Biochemist: The target is a sigma 54 modulation/S30EA-like ribosomal protein from Actinophytocola, or possibly one domain of it, and the binder is a nanobody.

The target sequence is: MTQVTTDQVPSVQVQTGSGVDPGAIDHALVQLRAVCAGHQVESVRARLTRTATPGGPSTVTGDATAVVRGRSVRVGGTGHCPRASIDQLCDRLAARLQALATPNRGSVTESTKARITRYSM

The starting nanobody is: QVQLVESGGGLVQAGASLRLSCAASGSTFDVRRTVMGWYRQAPGKQRELVAAIYFGDGETNYADSVKGRFTISRDRAKNMVYLQMNSLKPEDTAVYYCNFFSARYSGSSQSWGQGTQVTVSS

Predicted structure:
């Protein structure tokens, strides 16, 4: 057991809906943690859902909200499978976090760190 | 571009051990945002995470199905990652892929190896 509820890592939570294999959660947790490194992220909440359209293949949609120094950043990604959706979402989150990487403002949440949390149920 | 070279797969009997190796080479070395890992894909199944190791702090993550049997480690000097697989089961049979992820604000953050087959017979 680690003390990851302290200021050591950001809080990363991933949920899967119907049609998305819970096995995708580990990939999402790993990638989201790597994306947030060095950006003073307090938390990330992500949800993966699979939807089908009439006459077409199903699509996995990922939606994530990151809290960075009190500011919410929301990104999405899509793909034919959960991994592809997470990969696109992570590329977009990385770009958004980099765009916010201006000289650090005085920190009110520097002590905030995250626990990697797996939600399959 | 990061290139991944994998090795160490093969055919073994249940209960045996194997060690997979992966070397990453190329231009990306921001260790704070780099994670390498192993994924596997059995026929008819989705590719799934097996183990990952963060280069920034050395923390690891394992799929529940392999905890206590598999160990991921790295050679910090060479950007090499190893997967020691002990007490192998037929359910571990899959193509194992090395993955390199380094978050960037532009371009692709992912690289994958070509895969190495691990077959565990009962």
């Amino acid at each position: 057991m680690t003390q990851v509820t302290t200021d050591q890592v950001p809080s990363v939570q991933v949920q899967t809906g119907s049609g998305v294999d819970p096995g995708a959660i580990d990939h999402a947790l790993v990638q989201l943690r790597a994306v947030c490194a060095g950006h003073q992220v307090e938390s990330v909440r992500a949800r993966l859902t699979r939807t089908a359209t009439p006459g077409g293949p199903s699509t996995v949609t990922g939606d994530a909200t990151a809290v960075v120094r009190g500011r919410s950043v929301r990104v999405g990604g899509t793909g034919h499978c959960p991994r592809a959706s997470i990969d696109q979402l992570c590329d977009r989150l990385a770009a958004r976090l980099q765009a916010l990487a201006t000289p650090n403002r005085g920190s009110v949440t520097e002590s905030t760190k995250a626990r990697i949390t797996r939600y399959s149920m | 571009q990061v290139q991944l070279v994998e090795s160490g797969g093969g055919l073994v009997q249940a209960g045996a051990s194997l060690r997979l190796s992966c070397a990453a080479s190329g231009s990306t070395f921001d260790v704070r945002r780099t994670v390498m890992g192993w994924y596997r894909q059995a026929p008819g199944k989705q590719r799934e995470l097996v183990a990952a190791i963060y280069f920034g702090d050395g923390e690891t993550n394992y799929a529940d199905s392999v905890k206590g049997r598999f160990t991921i480690s790295r050679d910090r000097a060479k950007n090499m990652v190893y997967l020691q697989m002990n007490s192998l089961k037929p359910e571990d049979t899959a193509v194992y892929y090395c993955n390199f992820f380094s978050a960037r604000y532009s371009g692709s953050s992912q690289s994958w190896g070509q895969g190495t087959q691990v077959t565990v017979s009962s």

Where does the nanobody sit?

Structural biologist: On two helical stretches of the target, roughly D26 to V35 and P82 to Q98, and the loop from A37 to H39. The structures, and every verdict on whether a mutation helps, harms or preserves binding, are computed rather than measured. Numbering runs sequentially along each chain, with no antibody scheme.

Biochemist: Does R32D/S108Q leave the nanobody binding better or worse than the starting design?

Structural biologist: Far worse, by prediction. Originally, R32 in CDR1 only grazes target A37, and S108 in CDR3 grazes target D91. The variant cannot be placed reliably on the target, and such faint contacts don't explain why.

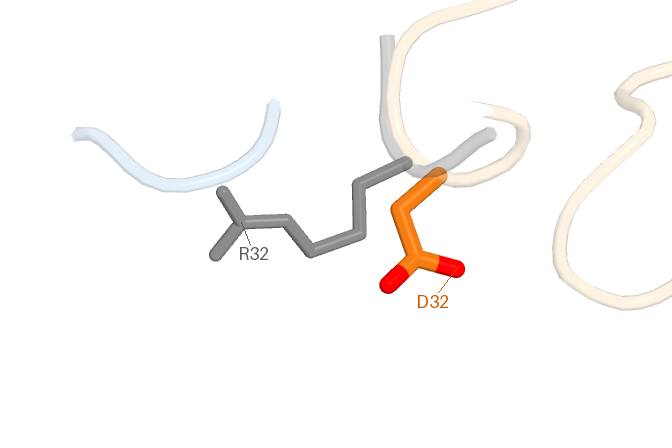
R32D overlaid on the earlier pose, with the old side chain gray and the new one orange; target residues, blue in close-ups, are too distant to appear here. Each close-up shows one of several predicted models, with close polar atoms joined by dashes; the text goes by what most predictions agree on, which may be fewer bonds.

Biochemist: How would you characterise the impact of V35F/Y105F on the bound state?

Structural biologist: The modelled complex is greatly destabilised, with no dependable pose. Binder V35 in CDR1 normally rests against target V30 and A34, and Y105 in CDR3 against target Q98. Phenylalanine may be too bulky at position 35, though the two mutations can't be separated.

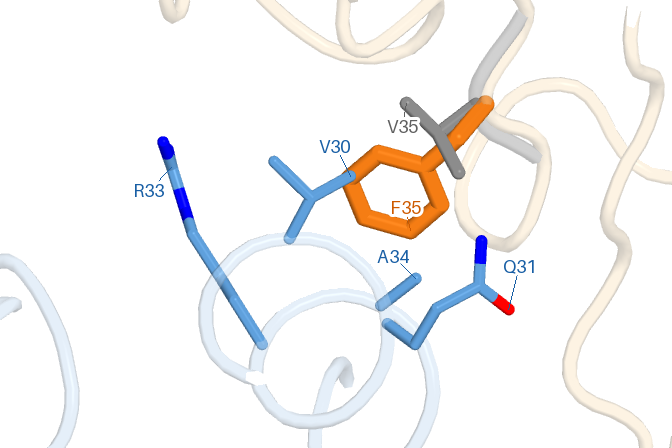
V35F overlaid on the earlier pose, beside target V30, Q31, R33 and A34.

Biochemist: What does A103V/R104V do to affinity?

Structural biologist: It sharply reduces predicted affinity. In the starting CDR3, A103 lies against target V35, while R104 skims target D91, A94 and A95. The variant finds no convincing placement. Crowding at 103, or losing a positive charge near target D91, could be responsible.

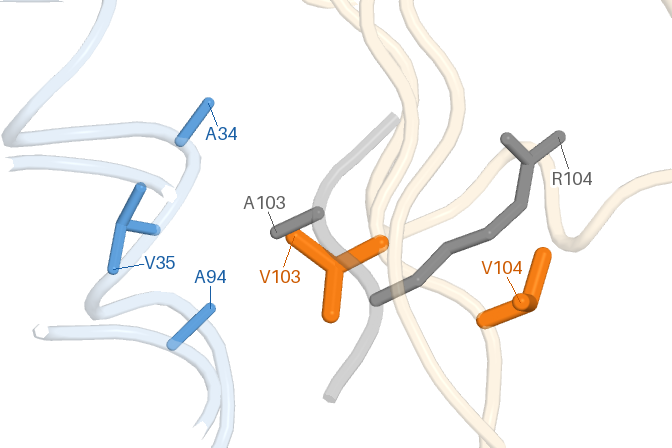
A103V/R104V overlaid on the earlier pose, with target A34, V35 and A94.

Biochemist: Would S108T be a gain or a loss for binding?

Structural biologist: A predicted gain. Where serine hardly reaches target D91, threonine packs against target C90 and D91 and hydrogen-bonds to D91 through side chain and backbone. Its extra methyl group may add packing and orient the hydroxyl, although the whole pose shifts too. This becomes the best design so far.

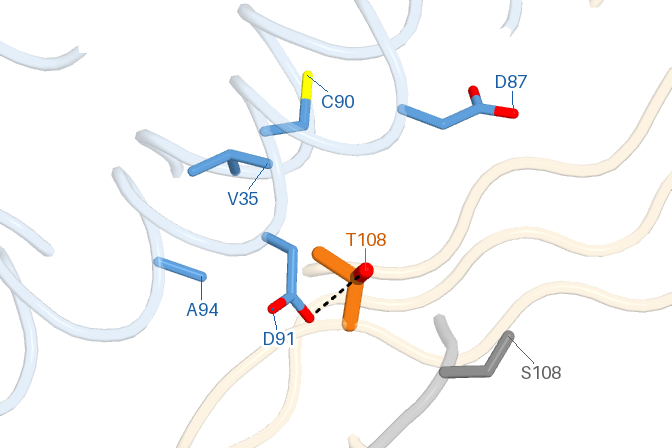
S108T, with the old binder overlaid on the new pose, near target D87, C90, D91 and A94.

Biochemist: Added to that design, is E59S/Q110Y deleterious?

Structural biologist: Yes, severely so in the prediction. In CDR2, S59 gains a hydrogen bond to target R33, which glutamate only brushes. In CDR3, Y110 leans on target D87 but gives up glutamine's hydrogen bonds to target Q31 and D87. That loss seems the likelier cause, though it isn't isolated.

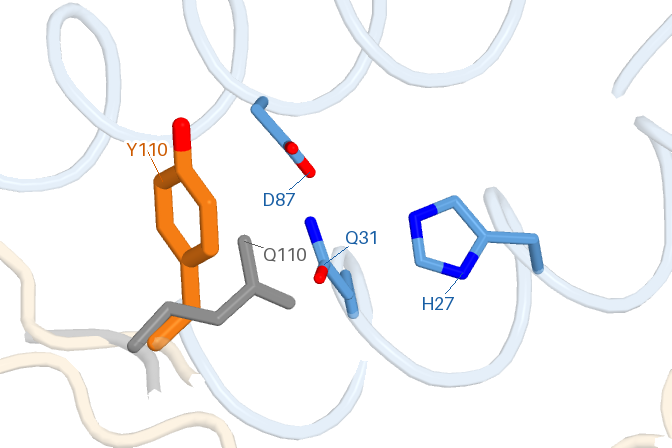
Q110Y with target H27, Q31 and D87.

Biochemist: Tell me whether V31T/F101D binds better or worse than the best design so far.

Structural biologist: Far worse, as computed, with no trustworthy pose. Binder V31 in CDR1 has no steady contact to lose, but F101 in CDR3 covers target Q31, A34 and V35. Aspartate would put a charge against that largely nonpolar patch, making F101D plausibly the costlier mutation.

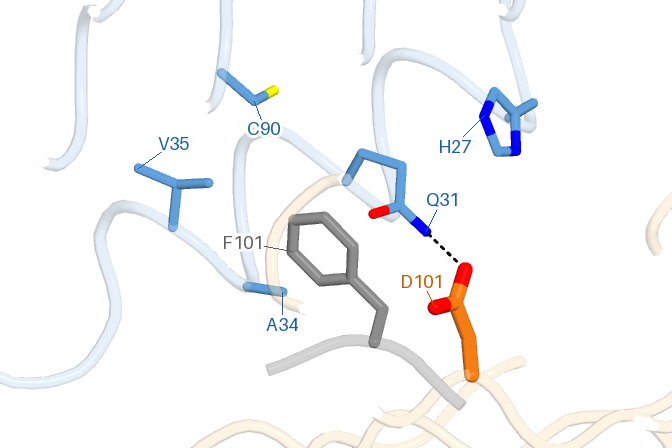
F101D with target H27, Q31, A34, V35 and C90.

Biochemist: How does F29W/R32F affect the bound state?

Structural biologist: It is predicted to be strongly destabilised. Before these CDR1 mutations, F29 makes no consistent contact and R32 rests on target G38. Afterwards the nanobody has no reliable placement. The contacts offer little explanation; the loop's own shape may be disturbed.

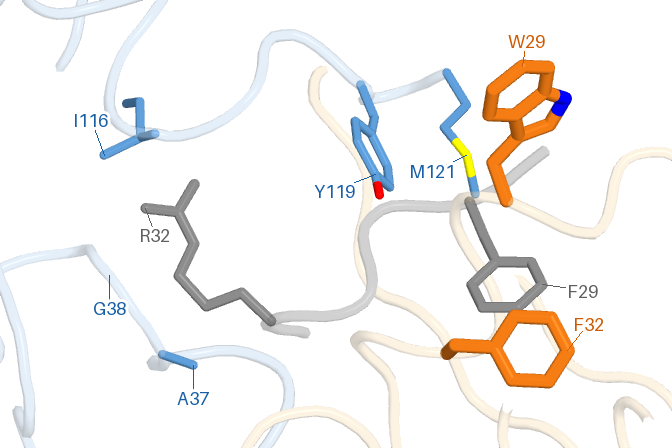
F29W/R32F overlaid on the earlier pose, with target A37, G38, I116, Y119 and M121.

Biochemist: What happens to affinity with N61M/Q110R?

Structural biologist: Predicted affinity rises. M61 in CDR2 extends asparagine's packing on target V30 to L29. R110 keeps a hydrogen bond to target Q31, packs against D87, bonds to its backbone, and forms salt bridges with target D87 and D91. Framework R47 also gains packing on target R83, while T108 loses its backbone hydrogen bond. Methionine suits the hydrophobic patch and arginine the acidic one, so either could be helping. Both are carried forward with S108T.

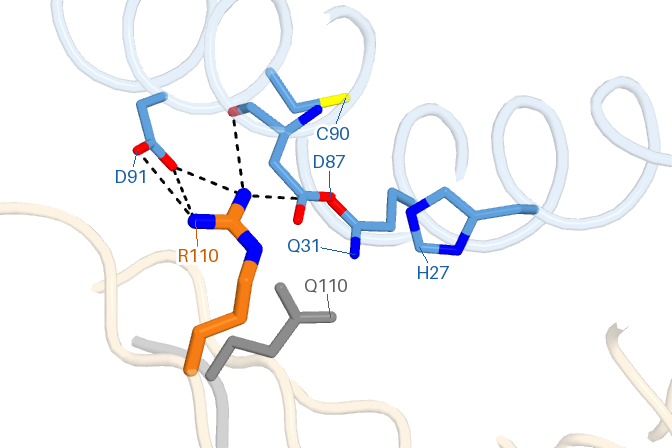
Q110R with target H27, Q31, D87, C90 and D91.

Biochemist: Is R32F/Y54M a gain or a loss?

Structural biologist: A loss in computed binding. F32 sits more firmly on target A37 and G38 than arginine does. In CDR2, however, M54 keeps only the packing on target R33 and A34, losing tyrosine's contact with target V30 and the hydrogen bond to its backbone. That may outweigh anything F32 adds.

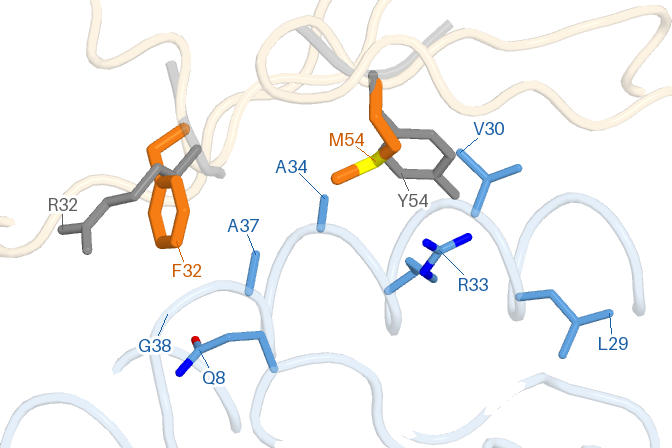
R32F/Y54M with target V30, R33, A34, A37 and G38.

Biochemist: Is T108Y deleterious to binding?

Structural biologist: Yes, the predicted harm is large. Threonine packs against target D91 and hydrogen-bonds to it, whereas tyrosine lies on target V35 and A94 instead. The ring is probably too long to present its hydroxyl to D91, and the new packing apparently doesn't compensate.

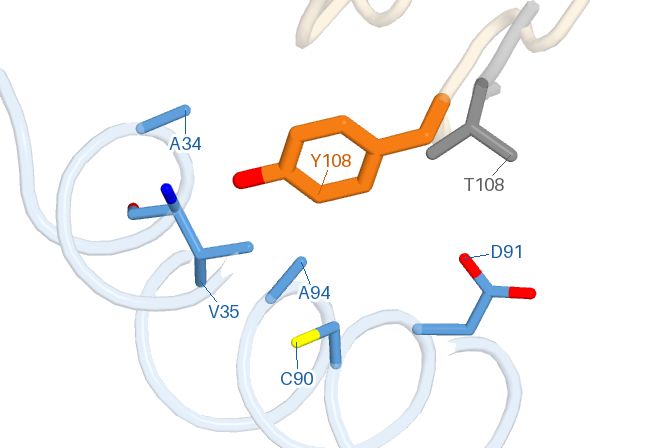
T108Y with target A34, V35, C90, D91 and A94.

Biochemist: With V35P, does the nanobody hold the target more or less tightly than the best design so far?

Structural biologist: Much less tightly in the model, and no credible pose remains. The binder's valine fits against target V30 and A34. Proline restricts the backbone and removes its amide hydrogen, so it may distort the nanobody locally as well as spoil that fit.

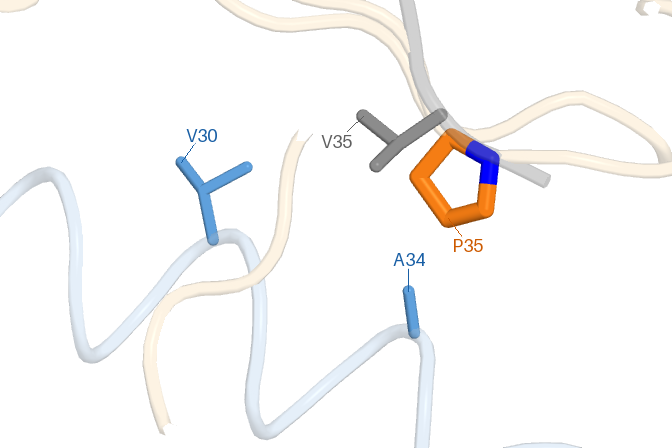
V35P overlaid on the earlier pose, with target V30 and A34.

Biochemist: What is the impact of E59S/Y105G on the bound state?

Structural biologist: The computed complex is stabilised. S59 replaces glutamate's packing and salt bridge with target R33 by a hydrogen bond. Y105 only brushes target Q98 by now, and glycine brushes A94 and Q98. Elsewhere, binder S106 gains packing on target Q98, and M61 on target D26. Glycine may let CDR3 settle, but neither mutation can take sole credit. Both join the best design so far, and E59S being acceptable here points further to Q110Y in the earlier pairing.

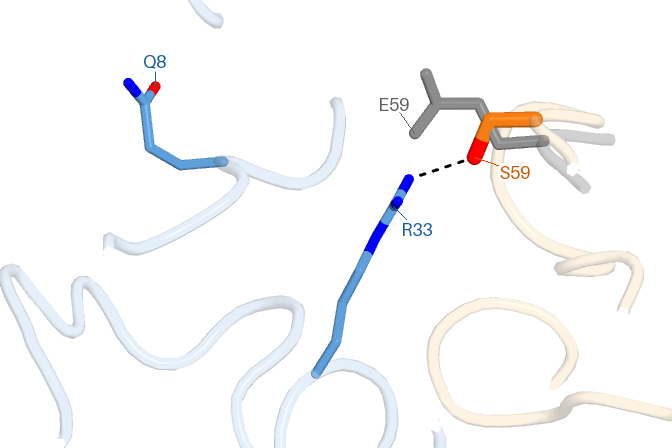
E59S with target Q8 and R33.

Biochemist: What does Y54W/T108N do to affinity?

Structural biologist: It leaves expected affinity about the same. Tryptophan preserves tyrosine's hydrogen bond to the target V30 backbone and its packing on R33 and A34, adding contact with V30. Asparagine retains the hydrogen bond to target D91 without threonine's packing, and S106 loses its packing on target Q98. The preserved hydrogen bonds may explain the tolerance. Neither mutation is kept.

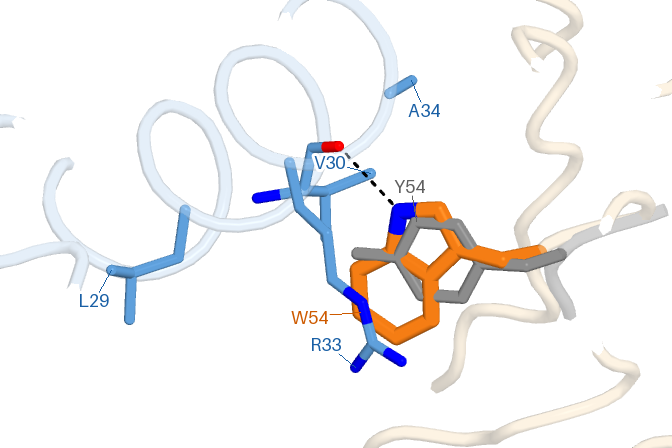
Y54W with target L29, V30, R33 and A34.

Biochemist: Would R32Q/G105F be a gain or a loss?

Structural biologist: Neither, by prediction, so the design stays unchanged. Glutamine rests on target A37 as arginine does. F105 merely grazes target Q98, where glycine grazes A94 too, and S106's packing on Q98 goes. Glycine at 105 therefore doesn't look essential.

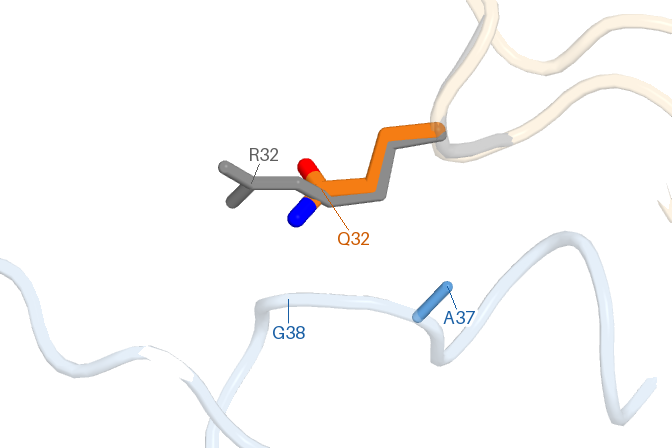
R32Q, with the old binder overlaid on the new pose, beside target A37 and G38.

Biochemist: Is R33N in the nanobody deleterious?

Structural biologist: No, it is modelled as about neutral, and isn't adopted. This CDR1 arginine packs against target A34, A37 and H39. Asparagine instead hydrogen-bonds to the backbone of A34 and A37, while S106 again loses its packing on target Q98. The new bonds seem to offset the losses.

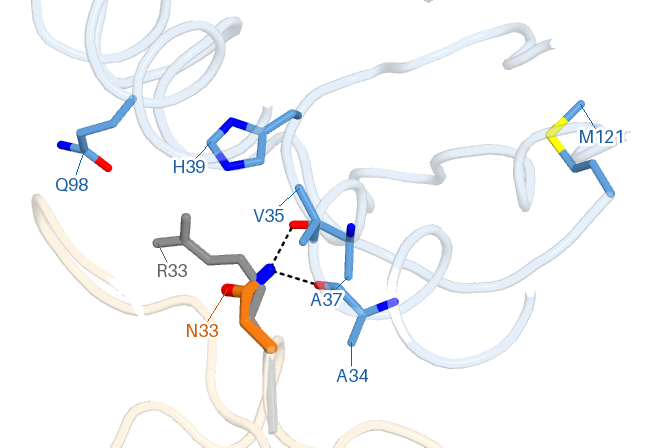
R33N with target A34, V35, A37, H39 and Q98.

Biochemist: Tell me whether Y54V binds better or worse than the best design so far.

Structural biologist: Worse, by prediction. Valine scarcely reaches target R33, losing tyrosine's packing on R33 and A34 and its hydrogen bond to the V30 backbone. Binder R33 also comes away from target H39. With the methionine and tryptophan variants, this suggests position 54 needs a large ring bearing a hydrogen-bond donor.

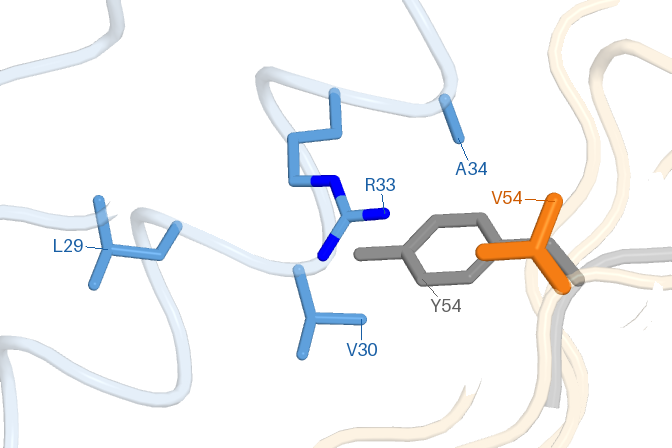
Y54V with target L29, V30, R33 and A34.

Biochemist: How would you characterise the effect of R110K on the bound state?

Structural biologist: It is heavily destabilised in the prediction, with no reliable pose. Arginine links target Q31, D87 and D91. Lysine keeps the charge but lacks the flat guanidinium group that donates hydrogen bonds in several directions, so charge alone appears insufficient.

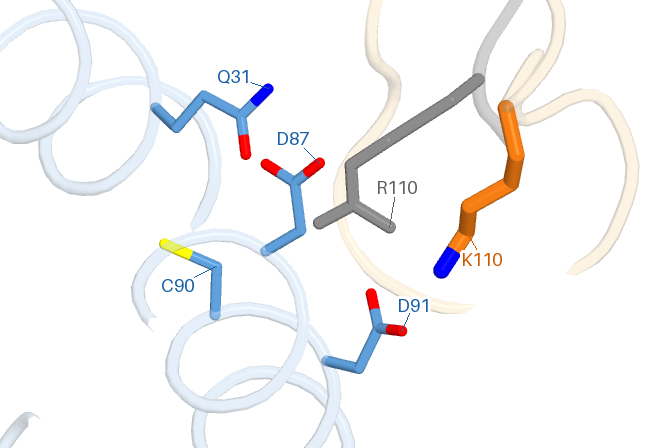
R110K overlaid on the earlier pose, with target Q31, D87, C90 and D91.

Biochemist: Which design is best overall?

Structural biologist: The one carrying E59S/N61M/Y105G/S108T/Q110R. It is predicted to bind far better than the start, with a confidently modelled interface.

Its sequence is: QVQLVESGGGLVQAGASLRLSCAASGSTFDVRRTVMGWYRQAPGKQRELVAAIYFGDGSTMYADSVKGRFTISRDRAKNMVYLQMNSLKPEDTAVYYCNFFSARGSGTSRSWGQGTQVTVSS

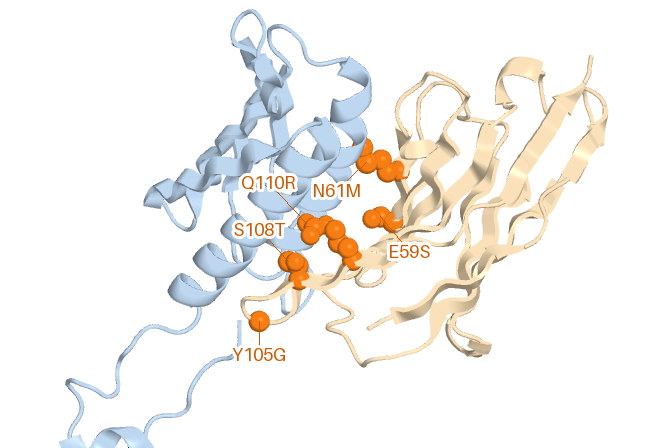
The final complex, with the target pale blue, the binder pale orange and side chains that differ from the start as orange spheres.

Biochemist: So what does this target want from a binder?

Structural biologist: At the target's acidic D87 and D91, the predictions favor well-placed hydrogen-bond donors: arginine at binder position 110, also reaching target Q31, and a compact polar residue at 108, with threonine best supported. Along target L29 to V35, they favor nonpolar packing from binder V35, M61, F101 and A103, plus an aromatic donor at 54. Framework Y39, L49 and W112 contribute contacts, and binder D57 pairs with target R33, but no variant tests them.

Binder positions 33, 59 and 105 look more permissive, and 32 accepts glutamine, though variants with aspartate or phenylalanine there fare poorly. Single mutations argue against proline at 35, valine at 54, tyrosine at 108 and lysine at 110. Less certainly, because the mutations come in pairs, the predictions also favor avoiding extra bulk at 35 and 103, a negative charge at 101 and tyrosine at 110.